The target is actin-related protein 2/3 complex subunit 3: MPAYHSNLMDTNTKLVGNMALLPLKTQFKGPAPKETKDSDIIDEAIYYFKANVFFKNYEIKNEADRTLIYITLYISECLKKLQKCSNRNQGEKEMYTLGITNFPIPGEPGFPLNAMYAKPVDKQEEETMRAYLQQLRQETGLRLCDKVFDPQTDKPSKWWLCFVKKQFMNKSLSAPGQ

The starting design is a 76-residue minibinder: PDYLRELRRALARLETASEEDREEAEGAFLEAFFNALDRLIEGLPLPEDDEEWRFFERMADRYNALQERRERRRRQ

Backbone model:
């Protein structure tokens, strides 16, 4: 496979729709189980982002890849905001606001990959999916601030900003009817 | 730079690989792609007009075009 795929799927992983509800290392409230290992799906997505963001075609291997894709698309949204920030403190405030923004979920108009994702089967699954995706956004934004801001200049690293105009799978979480 | 030449070579190998060699050639390409990314990012600020960055982007574009052609054949 030319792109990186998640290694975190196992037989005990619960689903929301056809996305894996993977454990997280997070203090944000939500439905994710607590991850006790050293890394989680968000670490995986951030690590793979620099390569995966270039690829227009991505073969989904399993439900964990759907979760990886979502985080990868969200990282692009984060970088669009962070490039405009003057310092880390401003970046953290922007990431807080973005994390609680209502992005469409699978099944809703505006979700970029409805053909590849299952909508929730009932109201309870919808609430769980929405809460899980928010939990993913909140923790991802927090971790990106630790990685993006250059500790010497307190400004966004040029390293991360080179990816702002790249569009993983030609999709965006924020593009209307996208 | 040596890492950009290696990236181009790995891509050319992948573009001409038989079905038997494709997986190994794709692995080699991905490795060269990450290495080039690491070298470019560590060594340069990335202004929009960086010629080495533009060359890297062209390699990514050629790879995406190759994969689109293969996907079309698979659907047929």
């Amino acid at each position: 496979m030319p792109a990186y795929h998640s290694n975190l799927m196992d037989t005990n992983t619960k689903l929301v729709g056809n996305m894996a509800l993977l454990p997280l290392k997070t203090q944000f409230k939500g439905p994710a189980p607590k991850e006790t290992k050293d890394s989680d799906i968000i670490d995986e997505a951030i690590y793979y982002f620099k390569a995966n963001v270039f690829f227009k075609n991505y073969e989904i291997k399993n439900e964990a890849d759907r979760t990886l894709i979502y985080i990868t698309l969200y990282i692009s949204e984060c970088l669009k905001k962070l490039q405009k920030c003057s310092n880390r403190n401003q970046g953290e405030k922007e990431m807080y606001t973005l994390g609680i923004t209502n992005f469409p979920i699978p099944g809703e108009p505006g979700f970029p990959l409805n053909a590849m994702y299952a909508k929730p089967v009932d109201k309870q699954e919808e609430e769980t999916m929405r809460a899980y995706l928010q939990q993913l956004r909140q923790e991802t934004g927090l971790r990106l601030c630790d990685k993006v801001f250059d500790p010497q200049t307190d400004k966004p690293s040029k390293w991360w900003l080179c990816f702002v105009k790249k569009q993983f799978m030609n999709k965006s979480l924020s593009a209307p009817g996208q | 730079p040596d890492y950009l030449r290696e990236l181009r070579r790995a891509l050319a190998r992948l573009e001409t690989a038989s079905e038997e060699d494709r997986e190994e050639a794709e692995g080699a390409f991905l490795e060269a792609f990450f290495n080039a990314l690491d070298r470019l990012i560590e060594g340069l600020p990335l202004p929009e007009d960086d010629e080495e960055w533009r060359f890297f982007e062209r390699m990514a574009d050629r790879y995406n075009a190759l994969q689109e052609r293969r996907e079309r054949r698979r659907r047929q």

The site centres on the target's A51, F54 and F55, a nonpolar patch where a helix runs into a loop. Flanking it are the target's N-terminal P2 and Y4, a helix bearing W159, C162 and F163, and lysines including K50, K56 and K166. The binder meets this surface with helix 2, helix 3 and the loop between them.

Every structure and binding effect described here is computed rather than measured. Each candidate is a single edit to the baseline, the best design up to that point.

## A60G

The binder's A60, in helix 3, rests against the target's F54. Following A60G, how does binding compare with the baseline?

It is predicted to be far worse. The candidate cannot be placed on the target with confidence, so there are no new contacts to inspect. Glycine removes the methyl group facing F54 and also tends to loosen helices, and either could account for the loss. Alanine stays.

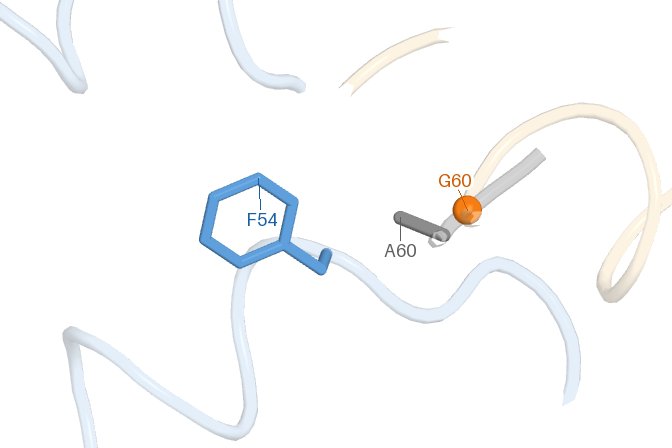
A60G beside the target's F54, with the old side chain gray, the new one orange and target residues blue, as in every close-up. In every panel, a dashed line is a polar contact in that particular model; the text counts only contacts that most of the models share.

## Y63L

Along the same helix, the binder's Y63 lies against the target's F55. Does the Y63L version have improved binding?

No, predicted binding is on a par, and the baseline stands. Leucine still meets F55, but the binder shifts: its F34 and L37 gain contact with F55, while its F33 leaves the target's A51 and F54. The gains and losses may roughly cancel.

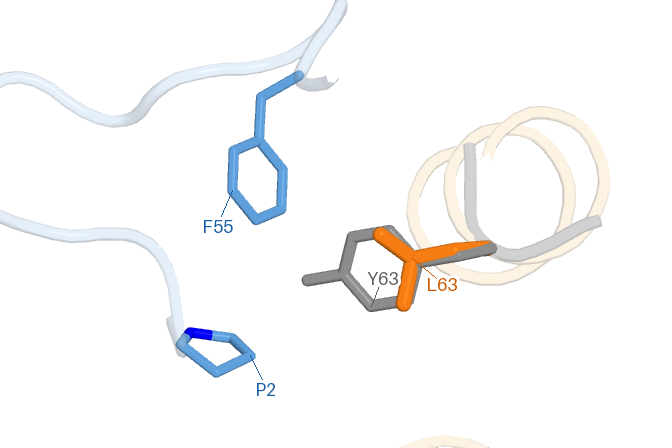
Y63L with the target's P2 and F55.

## E57W

The binder's E57, in helix 3, forms a salt bridge with the target's K166. Should we prioritize E57W when choosing which binders to make?

No, predicted binding falls steeply, and no reliable bound arrangement emerges. Tryptophan cannot supply the negative charge that pairs with lysine, and its bulk may be awkward beside the target's F54.

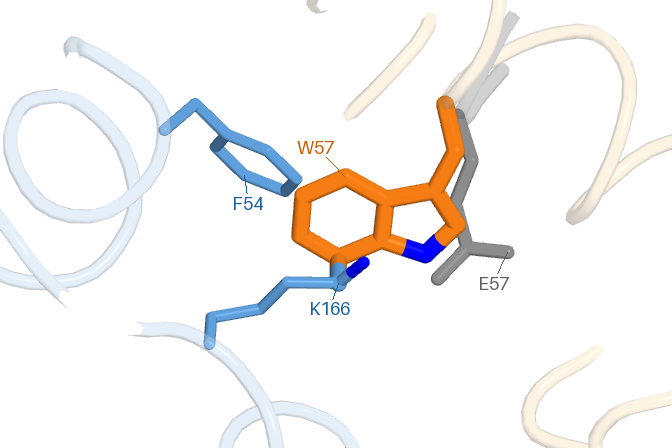
A close-up of E57W and the target's F54 and K166.

## E57H

Now put histidine in place of the glutamate that pairs with the target's K166. Does E57H make the association less stable?

Yes, the modelled association is less stable, and the binder's position is again uncertain. Histidine is polar but mostly neutral. Since both replacements give up the negative charge, the salt bridge is the likely common factor. E57 stays.

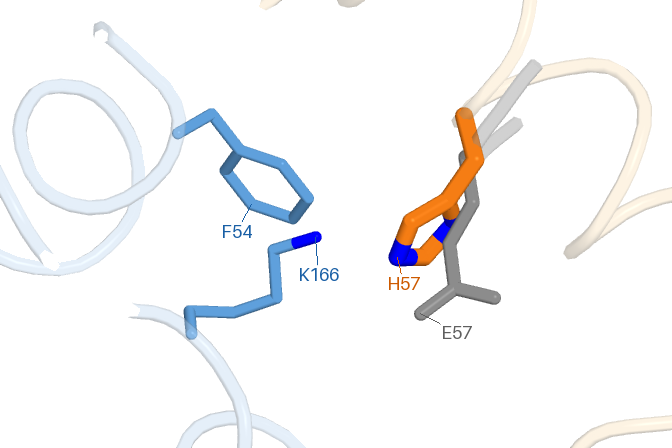
E57H, drawn with the target's F54 and K166.

## W53L

The binder's W53, early in helix 3, contacts the target's F54 and C162. Does W53L retain, exceed or fall short of the baseline's binding?

It falls short in the prediction, with no dependable placement on the target. Leucine is hydrophobic too, but it probably cannot span the surface that the broad indole ring covers.

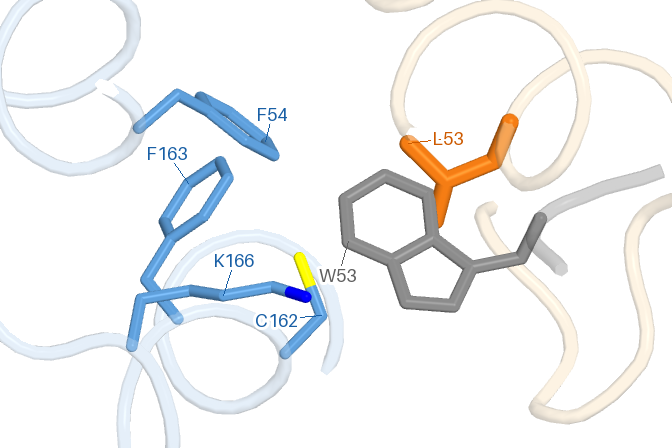
W53L with the target's F54, C162, F163 and K166.

## L46G

In the binder's connecting loop, L46 leans on the target's C162. Does L46G leave the target bound more firmly?

Yes, far more firmly by prediction, and this candidate becomes the baseline. Glycine itself only grazes the target's W159. Its neighbours gain more: the binder's L44 makes a backbone hydrogen bond to W159, and its P47 settles against W159 and C162. The salt bridge from the binder's D38 to the target's K50 is lost. Glycine's small size and backbone freedom plausibly let the whole loop lie closer to the target.

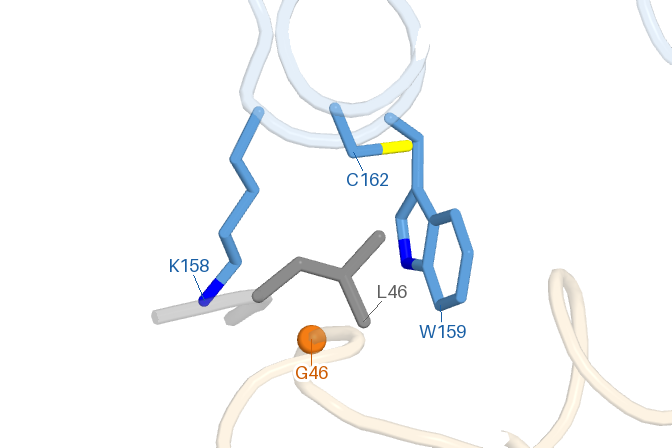
L46G alongside the target's K158, W159 and C162.

## Y63L again

In this baseline, the binder's Y63 still meets the target's F55. Following Y63L, how does binding compare now?

It is predicted to be far worse, so tyrosine stays. Leucine keeps the F55 contact, but the binder shifts, and its F33 loses both F54 and F55 on the target. New contacts from the binder's F34 and L37 apparently fail to compensate. An edit that is neutral in one sequence can be costly in a close relative.

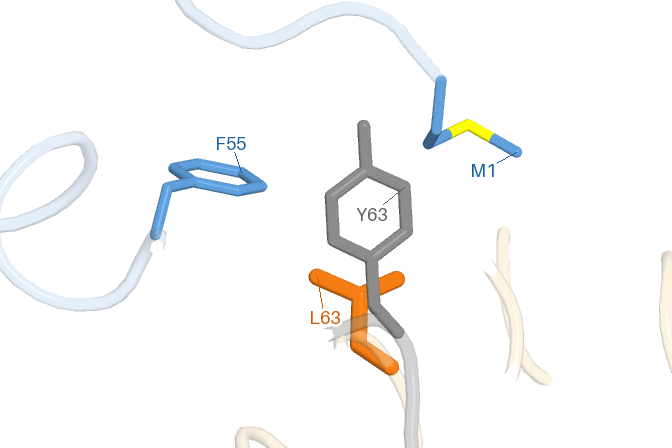
Y63L, shown with the target's M1 and F55.

## F33L

The binder's F33, in helix 2, covers the target's A51, F54 and F55. Does the F33L version bind better than the baseline?

No, computed binding declines sharply. Leucine reaches only F55, which suggests that this central patch needs the breadth of a ring as well as a nonpolar partner.

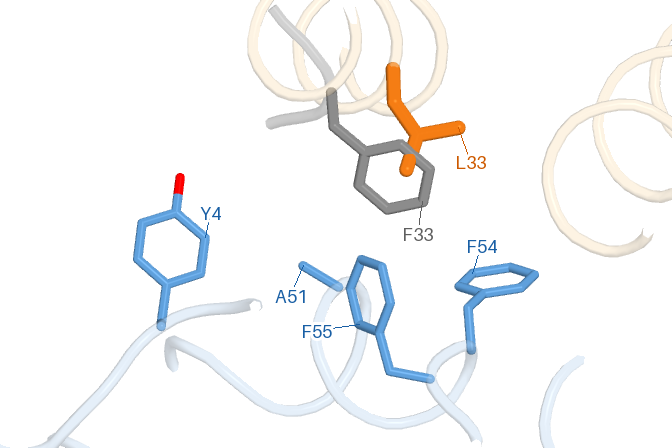
F33L with the target's Y4, A51, F54 and F55.

## G46P

Back in the loop, the binder's G46 just brushes the target's W159. Should G46P be a priority for making?

No, expected binding falls a long way. Proline does make fuller contact with W159, but the binder's W53 loses that residue and its L30 loses the target's Y4. Both proline and leucine restrict the backbone more than glycine does, so the loop's shape may matter more than direct contact from position 46.

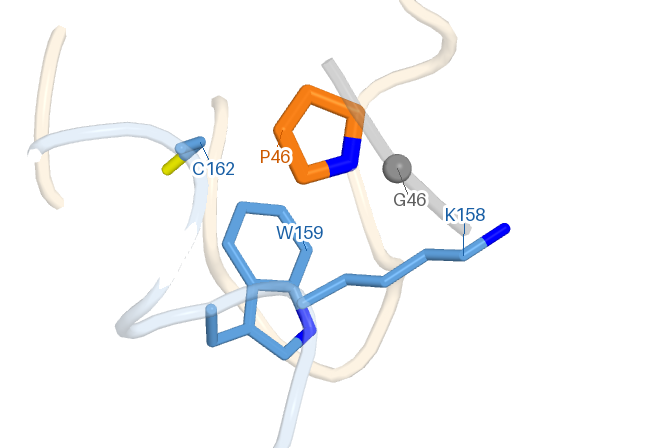
A close-up of G46P and the target's K158, W159 and C162.

## I41F

The binder's I41, in helix 2, sits against the target's W159. Does I41F make the association less stable?

Yes, it is predicted to be much less stable. Phenylalanine reaches the target's K50 and F163 as well as W159, while the binder's W53 trades W159 for C162. The larger ring may crowd its neighbours out of a better fit, even as it touches more of the target.

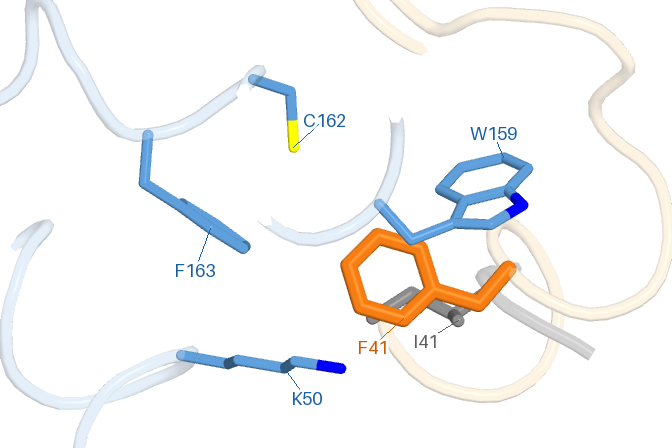
I41F alongside the target's K50, W159, C162 and F163.

## F33M

Consider methionine at the binder's F33, whose ring lies over the target's A51, F54 and F55. Does F33M retain, exceed or fall short of the baseline's binding?

Its computed binding falls short. Methionine holds F54 and F55 but misses A51, and the binder's F34 adds a backbone hydrogen bond to the target's Y4. As with leucine, incomplete cover of the patch is the likely cost.

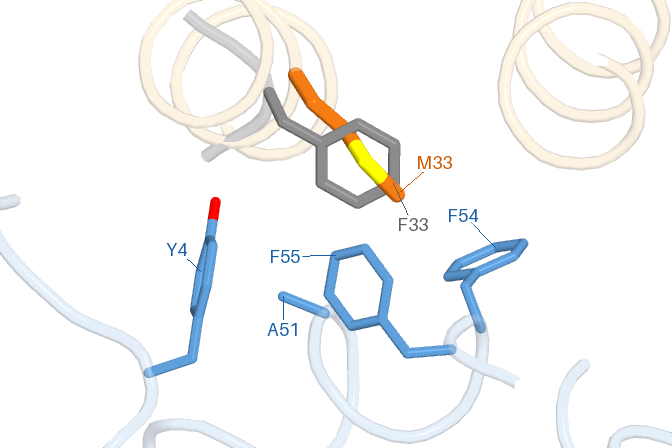
F33M, drawn with the target's Y4, A51, F54 and F55.

## F34R

Next in helix 2, the binder's F34 touches the target's A3, Y4 and A51. Does F34R leave the target held more firmly?

No, less firmly in the prediction. The binder shifts and arginine lies against the target's P2. Although the binder's D38 gains a hydrogen bond to Y4, its F33 comes away from the target's F54 and F55. A charged side chain seems a poor substitute on this largely nonpolar surface.

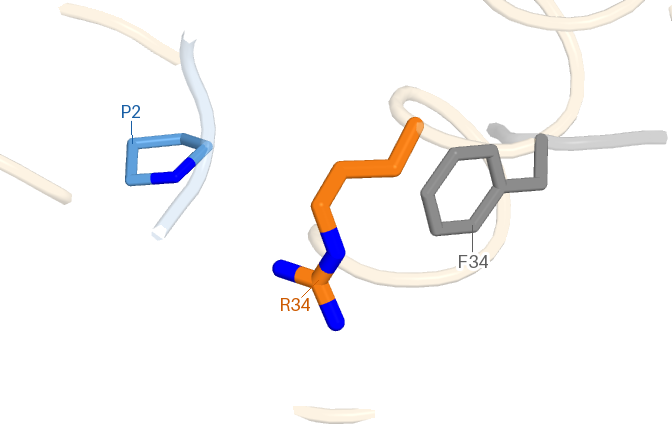
F34R and the target's P2, with the old binder laid onto the new pose.

## L44D

The binder's loop residue L44 nestles against the target's W159 and makes a backbone hydrogen bond to it. Following L44D, how does binding compare with the baseline?

It is modelled as worse. Aspartate keeps no lasting contact with the target, so even the backbone bond goes. Leucine's nonpolar contact with the indole probably holds the loop where that bond can form.

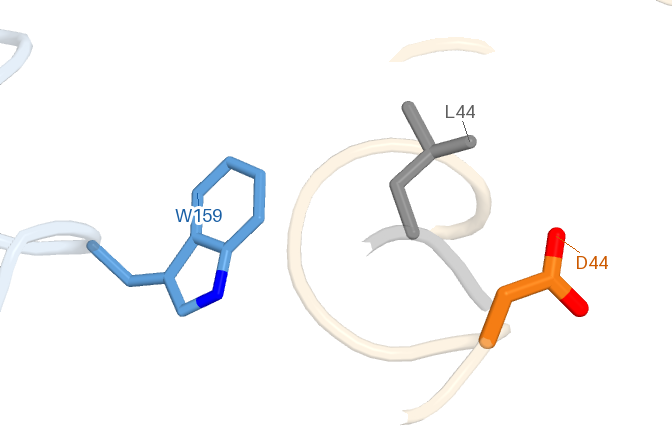
L44D with the target's W159.

## L40P

The binder's L40, in helix 2, has only glancing contact with the target's W159. Does the L40P version improve binding?

No, predicted binding declines. Proline makes no persistent target contact, the binder's L44 loses its hydrogen bond to W159, and its F34 leaves the target's A51. Proline lacks the backbone NH that a helix needs, so a distortion may spread to these interface residues.

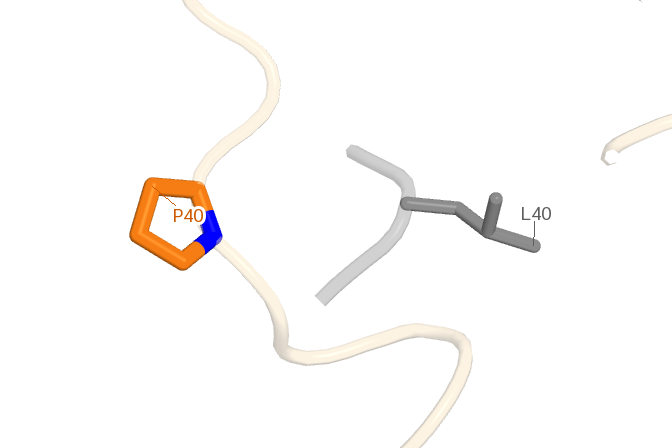
L40P, with the old binder superimposed on the new pose and no target residue near enough to draw.

## L66Y

The binder's L66, in helix 3, has no sustained contact with the target. Should we prioritize L66Y?

Yes, predicted binding rises, and the baseline now carries L46G/L66Y. Tyrosine makes no sustained target contact either, so the contacts do not explain the gain. An effect on the binder's own fold is possible.

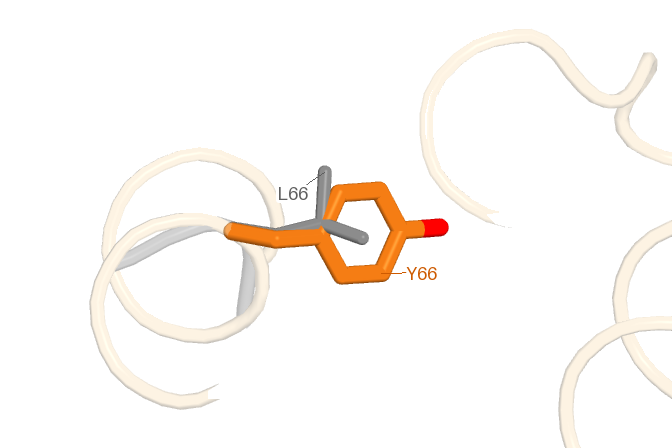
A close-up of L66Y, with no target residue close enough to appear.

## Y63L revisited

The binder's Y63, a helical turn from Y66, rests on the target's F55. Does Y63L make this association less stable?

No, the modelled association becomes more stable, and the edit joins the baseline. Leucine touches the target's P2 as well as F55. The binder's L14, in helix 1, also reaches P2, and its E26, in helix 2, meets the target's M1 and hydrogen-bonds to its backbone. The binder's Q67 loses the target's N57.

The smaller side chain may make room for the target's N-terminus, but only in a suitable setting. Y66 is all that separates this candidate from the previous Y63L candidate.

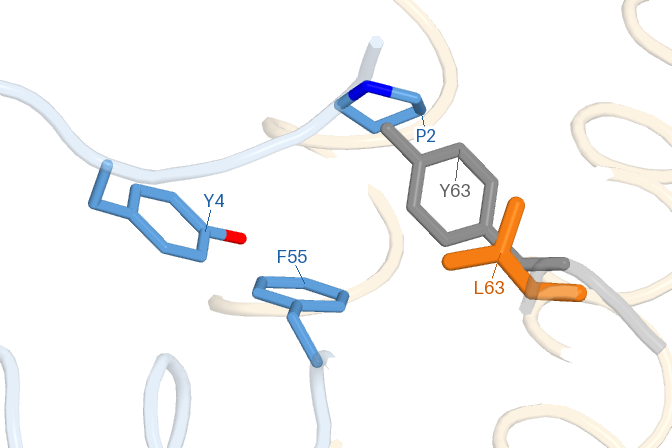
Y63L alongside the target's P2, Y4 and F55.

## L63K

The binder's L63 now lies against the target's P2 and F55. Does L63K retain, exceed or fall short of the baseline's binding?

It falls far short by prediction, and the bound arrangement is uncertain. Tyrosine and leucine both offer F55 an uncharged surface, whereas lysine would probably have to bury a charge there.

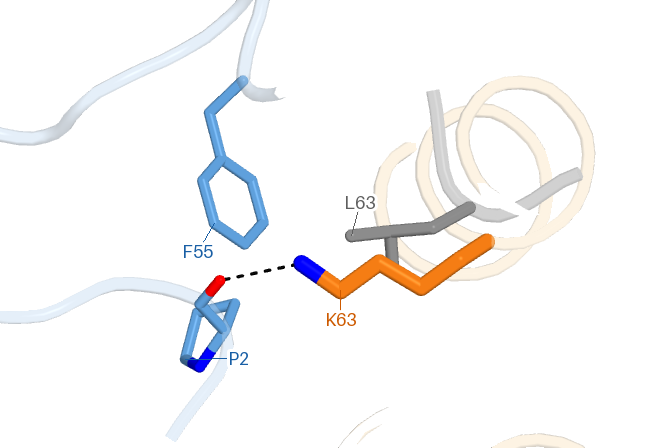
L63K, shown with the target's P2 and F55.

## L30F

The binder's L30, in helix 2, contacts the target's P2, A3, Y4 and F55, with a backbone hydrogen bond to Y4. Does L30F leave the target bound more firmly?

No, it is predicted to be held less firmly, and leucine stays. Phenylalanine keeps P2, Y4 and F55 but gives up A3 and the hydrogen bond. The binder's L14 also loses P2, its F29 loses F55, and its F34 loses a backbone bond to Y4, though its Q67 regains the target's N57. The ring seems too bulky for this close fit.

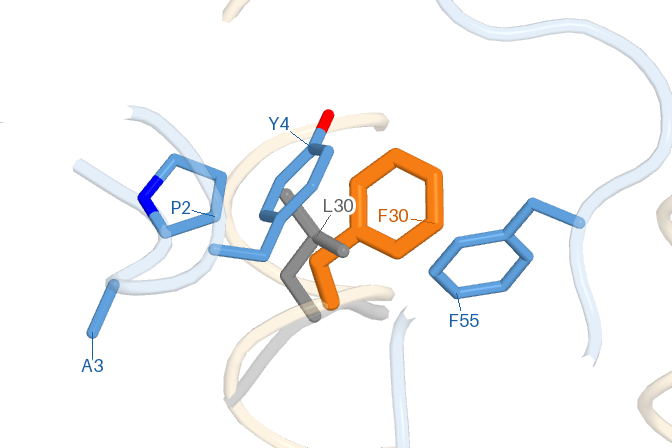
L30F with the target's P2, A3, Y4 and F55.

## The best design

The best design of the series carries L46G/Y63L/L66Y: PDYLRELRRALARLETASEEDREEAEGAFLEAFFNALDRLIEGLPGPEDDEEWRFFERMADRLNAYQERRERRRRQ

It is predicted to bind far better than the starting design, and its interface is modelled with confidence.

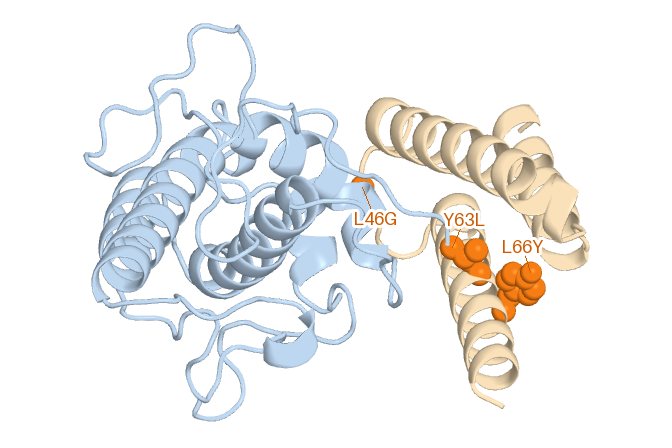
The whole final complex, with the target pale blue, the binder pale orange and the side chains that differ from the start as orange spheres.

## What this target wants

The predictions favor close nonpolar cover of the target's A51, F54 and F55. On the binder, that means aromatic rings at F33, F34 and W53, and alanine over glycine at 60. The binder's F56 also meets F54, and its N64 hydrogen-bonds to the nearby target backbone, though neither is varied here. At the edge, glutamate is favored at binder position 57, opposite the target's K166.

Around the target's W159, the predictions favor the binder's I41, a nonpolar L44 and a glycine at 46, which appears to let P47 lie against the target. Toward the target's N-terminus, they favor leucine at binder positions 30 and 63, the latter only when Y66 is present.

They disfavor charge at binder positions 34, 44 and 63, phenylalanine's extra bulk at 30 and 41, and proline at 40 and 46. Across this site, a side chain that touches more of the target is a poor trade if its neighbours lose their hold.